An arginine stands on one of the target's helices, beside an exposed β-strand edge and near a patch of nonpolar side chains. The target is a nitrate/nitrite response regulator protein from Gammaproteobacteria, possibly a single domain of it, and the binder is a 93-residue miniprotein.

Target sequence: MQEKLKVLLIDDHPLMRRGIKQLIELEENFEVIADVGSGAEGISVALQTSPDLIILDLNMKGLSGLDTLRGLRAEEVDARIAILTVSDAKNDILL

Starting binder: SFIIIYIIKIAVLLIRELLESFDDVAKKVKEKFPDYNVKAYEEDGEWVFEFNVKEGDDKIKIIIYPTIIRPDENDDDPAGITYIFKVEVENLN

In silico complex, binder last:
């Protein structure tokens, strides 16, 4: 039986974050243990919960995704971190 | 936008599989998303995954370029890995 990955979701878009959590939880190999709306809260929760995987949005208001990544590594959080960056190469659909 | 939902589903699968060979990952991605007409190839040493998504009358191409940054090239431990997914979205309508 495959071990479930504990996921922390950091994204400042509340409705999108809720939808992403629901989709991740359809996969039996993942469990979203927390979702937060800011980088600062994300770093704090990561230290408290020791997630296996952090899904991090780069385009957050306030503390940016890059600053959040640097903060996570400075605190020696050893979770895998997945960063999504969407470019508008053909215009049309933005996050 | 519903497009981010598809991007996240794809990214989550890729995170699980990116520690395997390109051929194994490409096969698993095509199996997981049979309706997306997945194209997987390497270009200049870079992995490219194209997903063709139909949502009602909309046709959208999602292109993902994963990059894996390991903290220690000599350590197979997945802890500390950073995945960067560059995503391009094209409206095909």
């Amino acid at each position: 039986m495959q071990e479930k990955l504990k996921v922390l979701l950091i994204d400042d878009h509340p409705l999108m974050r809720r939808g992403i959590k629901q989709l991740i939880e359809l996969e039996e190999n993942f469990e979203v243990i927390a979702d937060v709306g800011s980088g600062a809260e994300g770093i704090s929760v990561a230290l408290q919960t020791s997630p296996d995987l952090i899904i991090l949005d780069l385009n957050m208001k306030g503390l940016s995704g890059l600053d959040t990544l640097r903060g996570l590594r400075a605190e020696e959080v050893d979770a895998r971190i997945a960063i999504l960056t969407v470019s508008d190469a053909k215009n049309d659909i933005l996050l | 936008s519903f497009i981010i939902i598809y991007i996240i589903k794809i990214a989550v699968l890729l995170i699980r599989e990116l520690l395997e060979s390109f051929d194994d990952v490409a096969k698993k991605v095509k199996e997981k998303f049979p309706d997306y007409n997945v194209k997987a190839y390497e270009e200049d040493g870079e992995w490219v995954f194209e997903f063709n998504v139909k949502e009602g009358d909309d046709k959208i191409k999602i292109i993902i370029y994963p990059t894996i940054i390991r903290p220690d090239e000599n350590d197979d431990d997945p802890a500390g890995i950073t995945y960067i997914f560059k995503v391009e979205v094209e409206n095909l309508n």

All structures and binding effects here are computed, not measured, and may be mistaken. Each design modifies the incumbent, the best binder so far, and is compared with it.

## Design 1

Does Thr82→Ile + Glu88→Ile, in the binder's fourth strand, reduce affinity?

No, predicted affinity is about the same, and the starting binder stays. Ile82 gives up threonine's hydrogen bond to target Arg73, and position 88 still only grazes target Ser87. That bond appears dispensable here.

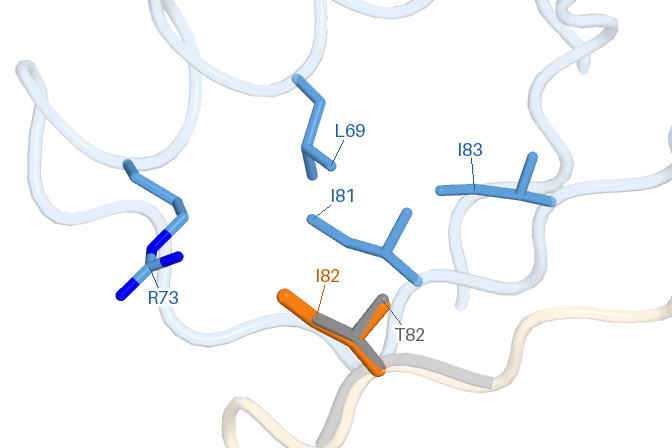
Thr82→Ile near target Leu69 and Arg73, with the old side chain gray, the new one orange and target residues blue. Only one of the repeated predictions is pictured each time, with dashes for its possible hydrogen bonds; a bond that most other predictions lack is treated as absent in the text.

## Design 2

What would you expect from Lys32→Gly + Thr82→Ala?

Expect weaker binding. Ala82 touches target Leu69 and Ile81 but loses the Arg73 bond, a loss Design 1 tolerated. Position 32 makes no lasting target contact, though glycine could destabilize the binder's second helix.

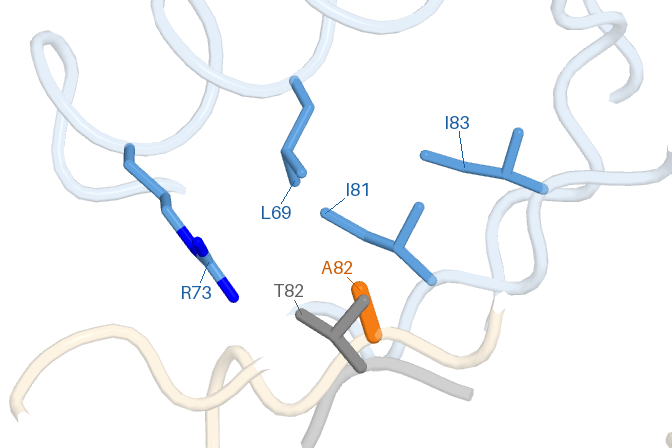
Thr82→Ala beside target Leu69, Arg73, Ile81 and Ile83.

## Design 3

What follows for target engagement from Ile3→Val + Ile5→Lys, in the first helix?

Predicted engagement is stronger, making this the incumbent. Val3 rests against target Leu94, whereas isoleucine only brushed Ile93. Lys5 keeps the contact with target Leu23, plausibly through its hydrocarbon stem, and binder Ile4 now reaches Leu23 too. The helix may sit more snugly.

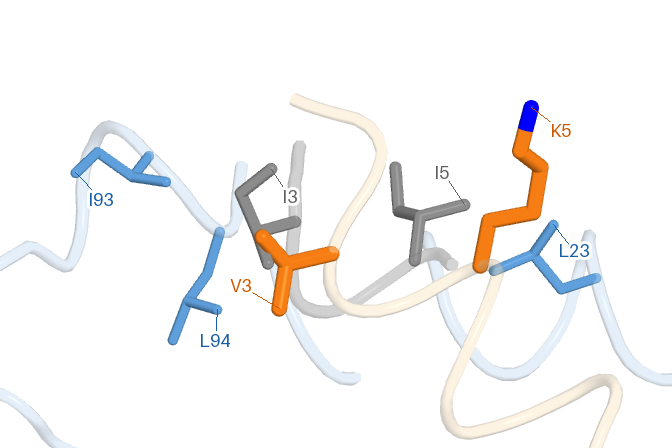
Ile3→Val + Ile5→Lys with target Leu23, Ile93 and Leu94.

## Design 4

Should Val3→His + Ile15→Asn + Leu18→Gln + Pro78→Glu bind worse than the incumbent?

Yes, it is predicted to bind far worse. Asn15 puts a polar amide against target Phe30 and Leu53, probably a poor match, and loses a backbone hydrogen bond to target Arg80. Glu78 abandons proline's contact with that arginine, which Gln18 still only skims. His3 trades target Leu94 for Val86.

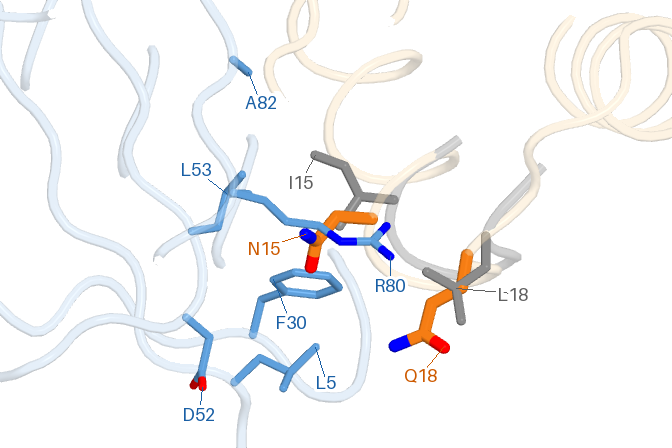
Ile15→Asn + Leu18→Gln near target Phe30, Leu53 and Arg80.

## Design 5

Does Ile4→Leu + Ile60→Phe + Ile81→Thr + Glu90→Ile reduce affinity?

No, it raises predicted affinity and becomes the incumbent. Leu4 adds target Gly19 to its contacts with Met16, Ile20 and Leu23, perhaps filling the space beside the glycine. Thr81 gives up touching target Arg80, but its backbone bonds to Arg73. Positions 60 and 90 lie off the interface, and no single substitution can take the credit.

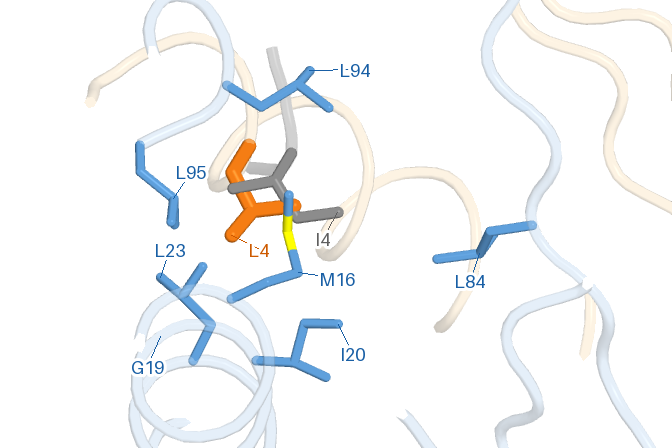
Ile4→Leu among target Met16, Gly19, Ile20 and Leu23.

## Design 6

What would you expect from Val3→Gln + Leu4→Met?

Weaker binding is the prediction. Met4 keeps target Met16 and finds Val86 but leaves Gly19, Ile20 and Leu23, while Gln3 loses valine's faint contact with target Ile93. Leucine's branched shape may suit this patch better.

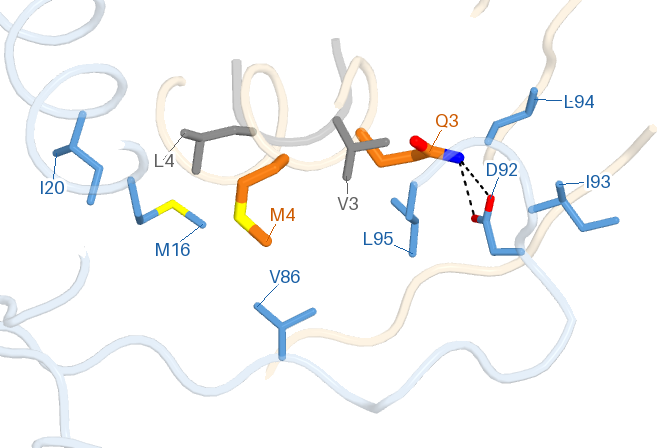
Val3→Gln + Leu4→Met near target Met16, Ile20, Val86 and Ile93.

## Design 7

How does Phe85→Tyr + Val87→Thr affect engagement?

Modelled engagement falls steeply. Tyr85 keeps phenylalanine's contacts, including target Leu84. Thr87 gains a hydrogen bond to the backbone of target Thr85 but loses its pairing with Ser87, and binder Leu4 leaves target Ile20 and Leu23. The added hydroxyls may unsettle a largely nonpolar junction.

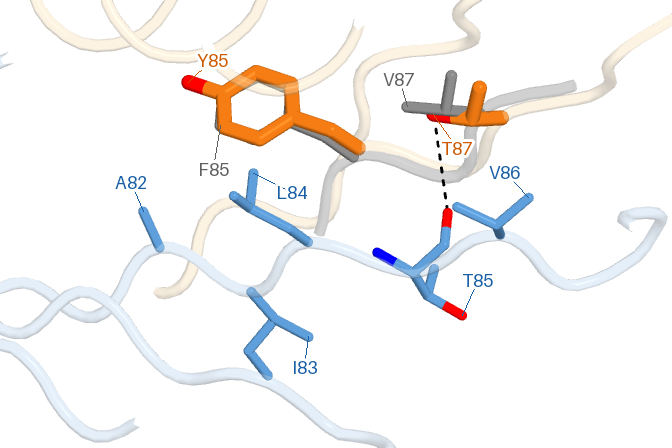
Phe85→Tyr + Val87→Thr along target Leu84, Thr85 and Val86.

## Design 8

Should Val12→Leu + Arg16→Glu bind worse than the incumbent?

No, it should bind about equally in the model, so the incumbent stays. Leu12 reaches target Ile24 as binder Ile8 loses it. Position 16 swaps a salt bridge with target Glu27 for a hydrogen bond to Asn29. These exchanges may cancel.

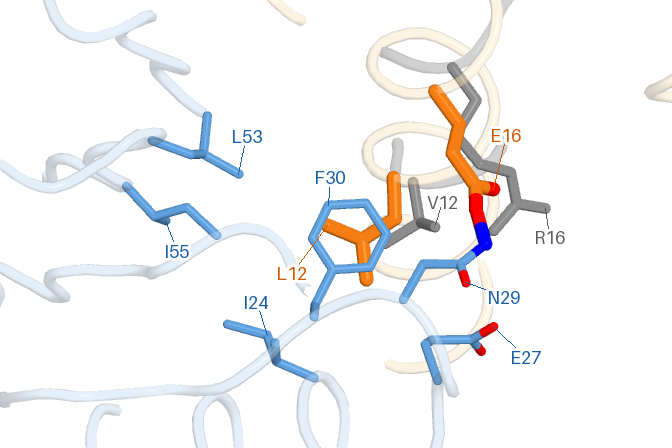
Val12→Leu + Arg16→Glu by target Ile24, Glu27, Asn29 and Phe30.

## Design 9

Does Ser1→Leu + Ile7→Lys reduce affinity?

Yes, predicted affinity drops. Leu1 loses serine's hydrogen bond to the backbone of target Ile93. Lys7 brings a charge near target Leu84 and Val86, which may disturb the neighboring strand, since binder Val87 loses its backbone bond to target Thr85.

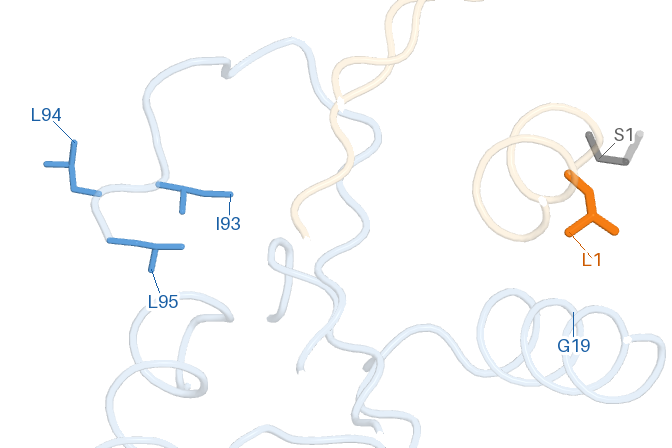
Ser1→Leu near target Ile93, Leu94 and Leu95.

## Design 10

What would you expect from Lys5→Gln + Val12→Arg?

Expect much weaker binding. Gln5 still touches target Leu23, and Arg12 gains a salt bridge with target Glu27 and a hydrogen bond to Leu23's backbone. These contacts do not explain the decline, though burying a charge beside target Phe30 could be costly.

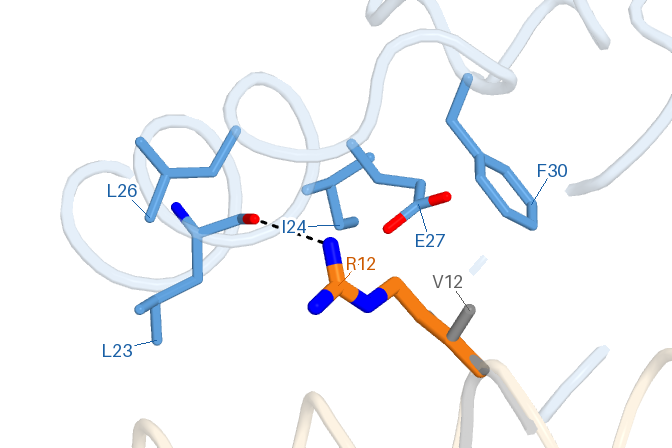
Val12→Arg with target Leu23, Glu27 and Phe30.

## Design 11

What does Leu4→Phe + Arg16→Tyr + Thr82→Gln + Tyr83→Phe do to engagement?

Computed engagement is far weaker, and the binder settles differently on the target. Phe4, perhaps too bulky, retains only target Met16. Tyr16 loses the salt bridge to target Glu27, while Gln82 and Phe83 lose hydrogen bonds to target Arg73 and Arg80, respectively. The blame cannot be divided.

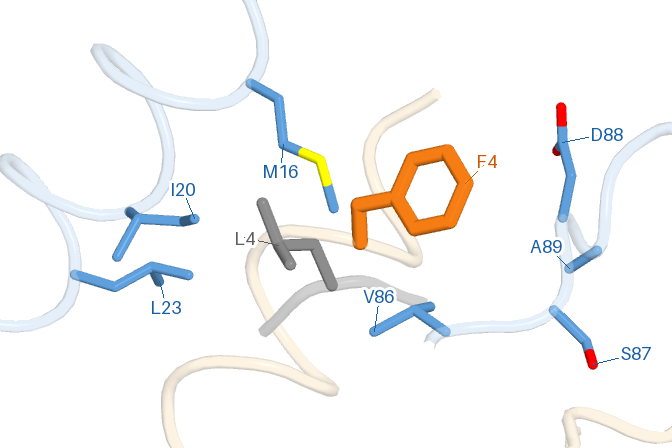
Leu4→Phe near target Met16, Ile20 and Leu23.

## Design 12

Should Thr82→Phe + Phe85→Gln bind worse than the incumbent?

Yes, far worse by prediction, and no reliable bound arrangement emerges, so new contacts cannot be read. A ring at 82 might crowd target Arg73, while glutamine removes the ring that lay against target Leu84.

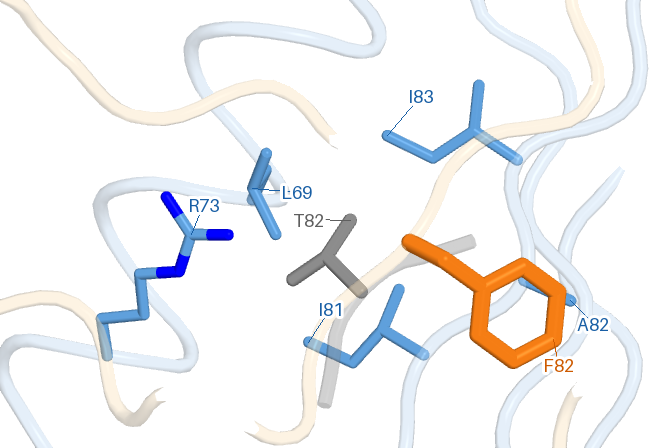
Thr82→Phe with target Leu69, Arg73 and Ile83.

## Design 13

Does Lys9→Arg + Arg16→Glu reduce affinity?

No, predicted affinity rises, and this becomes the incumbent. Arg9, like lysine, only brushes target Glu27. Glu16 gives up the Glu27 salt bridge but lies against target Asn29 and Phe30, accepting a hydrogen bond from Asn29. Design 8 also had Glu16 and gained nothing, so the accompanying substitution seems to matter.

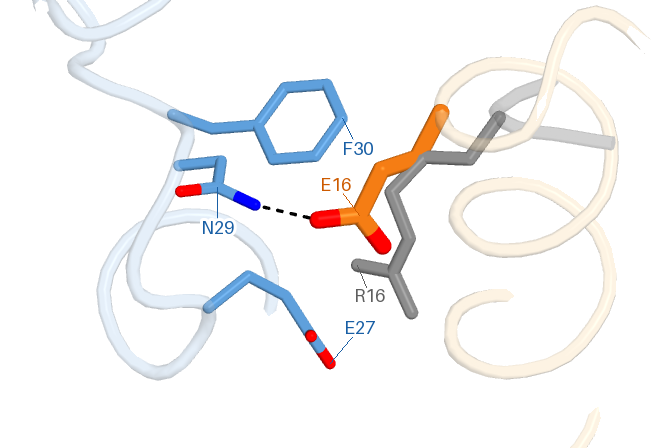
Arg16→Glu beside target Glu27, Asn29 and Phe30.

## Design 14

What would you expect from Lys86→Leu + Val89→Met?

Expect weaker binding. Leu86 touches target Thr85 as lysine did, and Met89 loses a marginal contact with target Val86. Binder Glu16 comes close to the like-charged target Glu27, but these small changes leave the cause unclear.

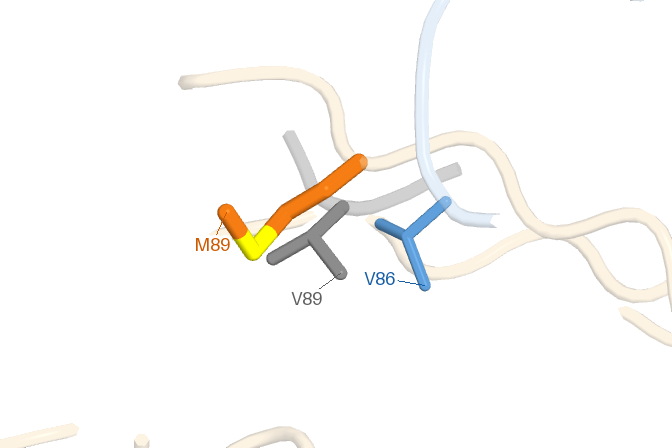
Val89→Met near target Val86.

## Design 15

What is the consequence of Ile7→Thr + Phe85→Tyr for engagement?

Predicted engagement is much weaker. Thr7 still skims target Leu84. Tyr85 keeps its backbone bonds but shifts from target Ala82 to Leu84, and binder Ile8 loses target Ile20. Together with Design 7, this suggests the hydroxyl at 85 is unwelcome, although it is never tested alone.

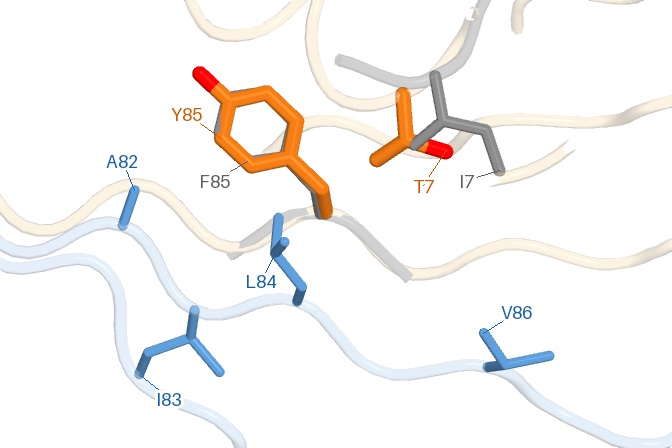
Ile7→Thr + Phe85→Tyr near target Ala82, Leu84 and Val86.

## Design 16

Should Glu16→Gln + Ala79→Tyr bind worse than the incumbent?

Yes, the prediction is worse binding. Gln16 keeps target Phe30 but loses Asn29, perhaps because an amide accepts hydrogen bonds less strongly than a carboxylate. Tyr79, in a binder loop, only grazes target Asp78 despite its bulk.

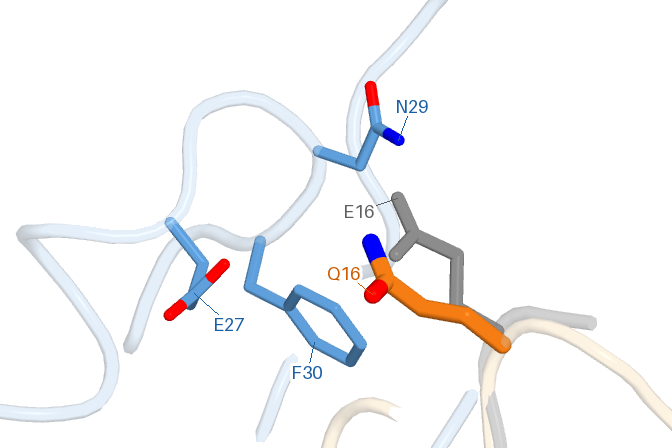
Glu16→Gln beside target Glu27, Asn29 and Phe30.

## What the target wants

The best binder is Design 13, which also carries the substitutions of Designs 3 and 5 and is predicted to bind far better than the starting one.

Final binder: SFVLKYIIRIAVLLIEELLESFDDVAKKVKEKFPDYNVKAYEEDGEWVFEFNVKEGDDKFKIIIYPTIIRPDENDDDPAGTTYIFKVEVINLN

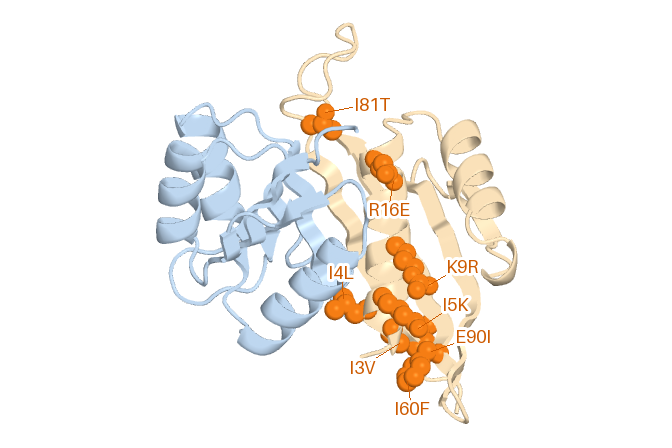
The final complex, with the target pale blue, the binder pale orange and side chains that differ from the start as orange spheres.

The predictions favor a nonpolar face on the binder's first helix: Leu4 against target Met16, Gly19, Ile20 and Leu23, Ile8 against Ile20, Leu23 and Ile24, and aliphatic residues at 12 and 15 against Phe30. At the edges, they favor binder Lys5 by target Leu23, and Glu16, accompanied by Arg9, bonding to target Asn29.

They also favor extending the target's sheet. The backbones of binder Thr81, Tyr83, Phe85 and Val87 pair with target Ile81, Ile83, Thr85 and Ser87, while binder Gly80, Thr81 and Thr82 hydrogen-bond to target Arg73. Position 82 tolerates isoleucine in the starting binder, and 85 does best as phenylalanine.

Since substitutions always came in groups, the warnings are inferences. The predictions disfavor methionine or phenylalanine at binder position 4, large side chains at 82, and polar or charged replacements at 7, 12, 15, 85 and 87, even when they add a hydrogen bond or salt bridge.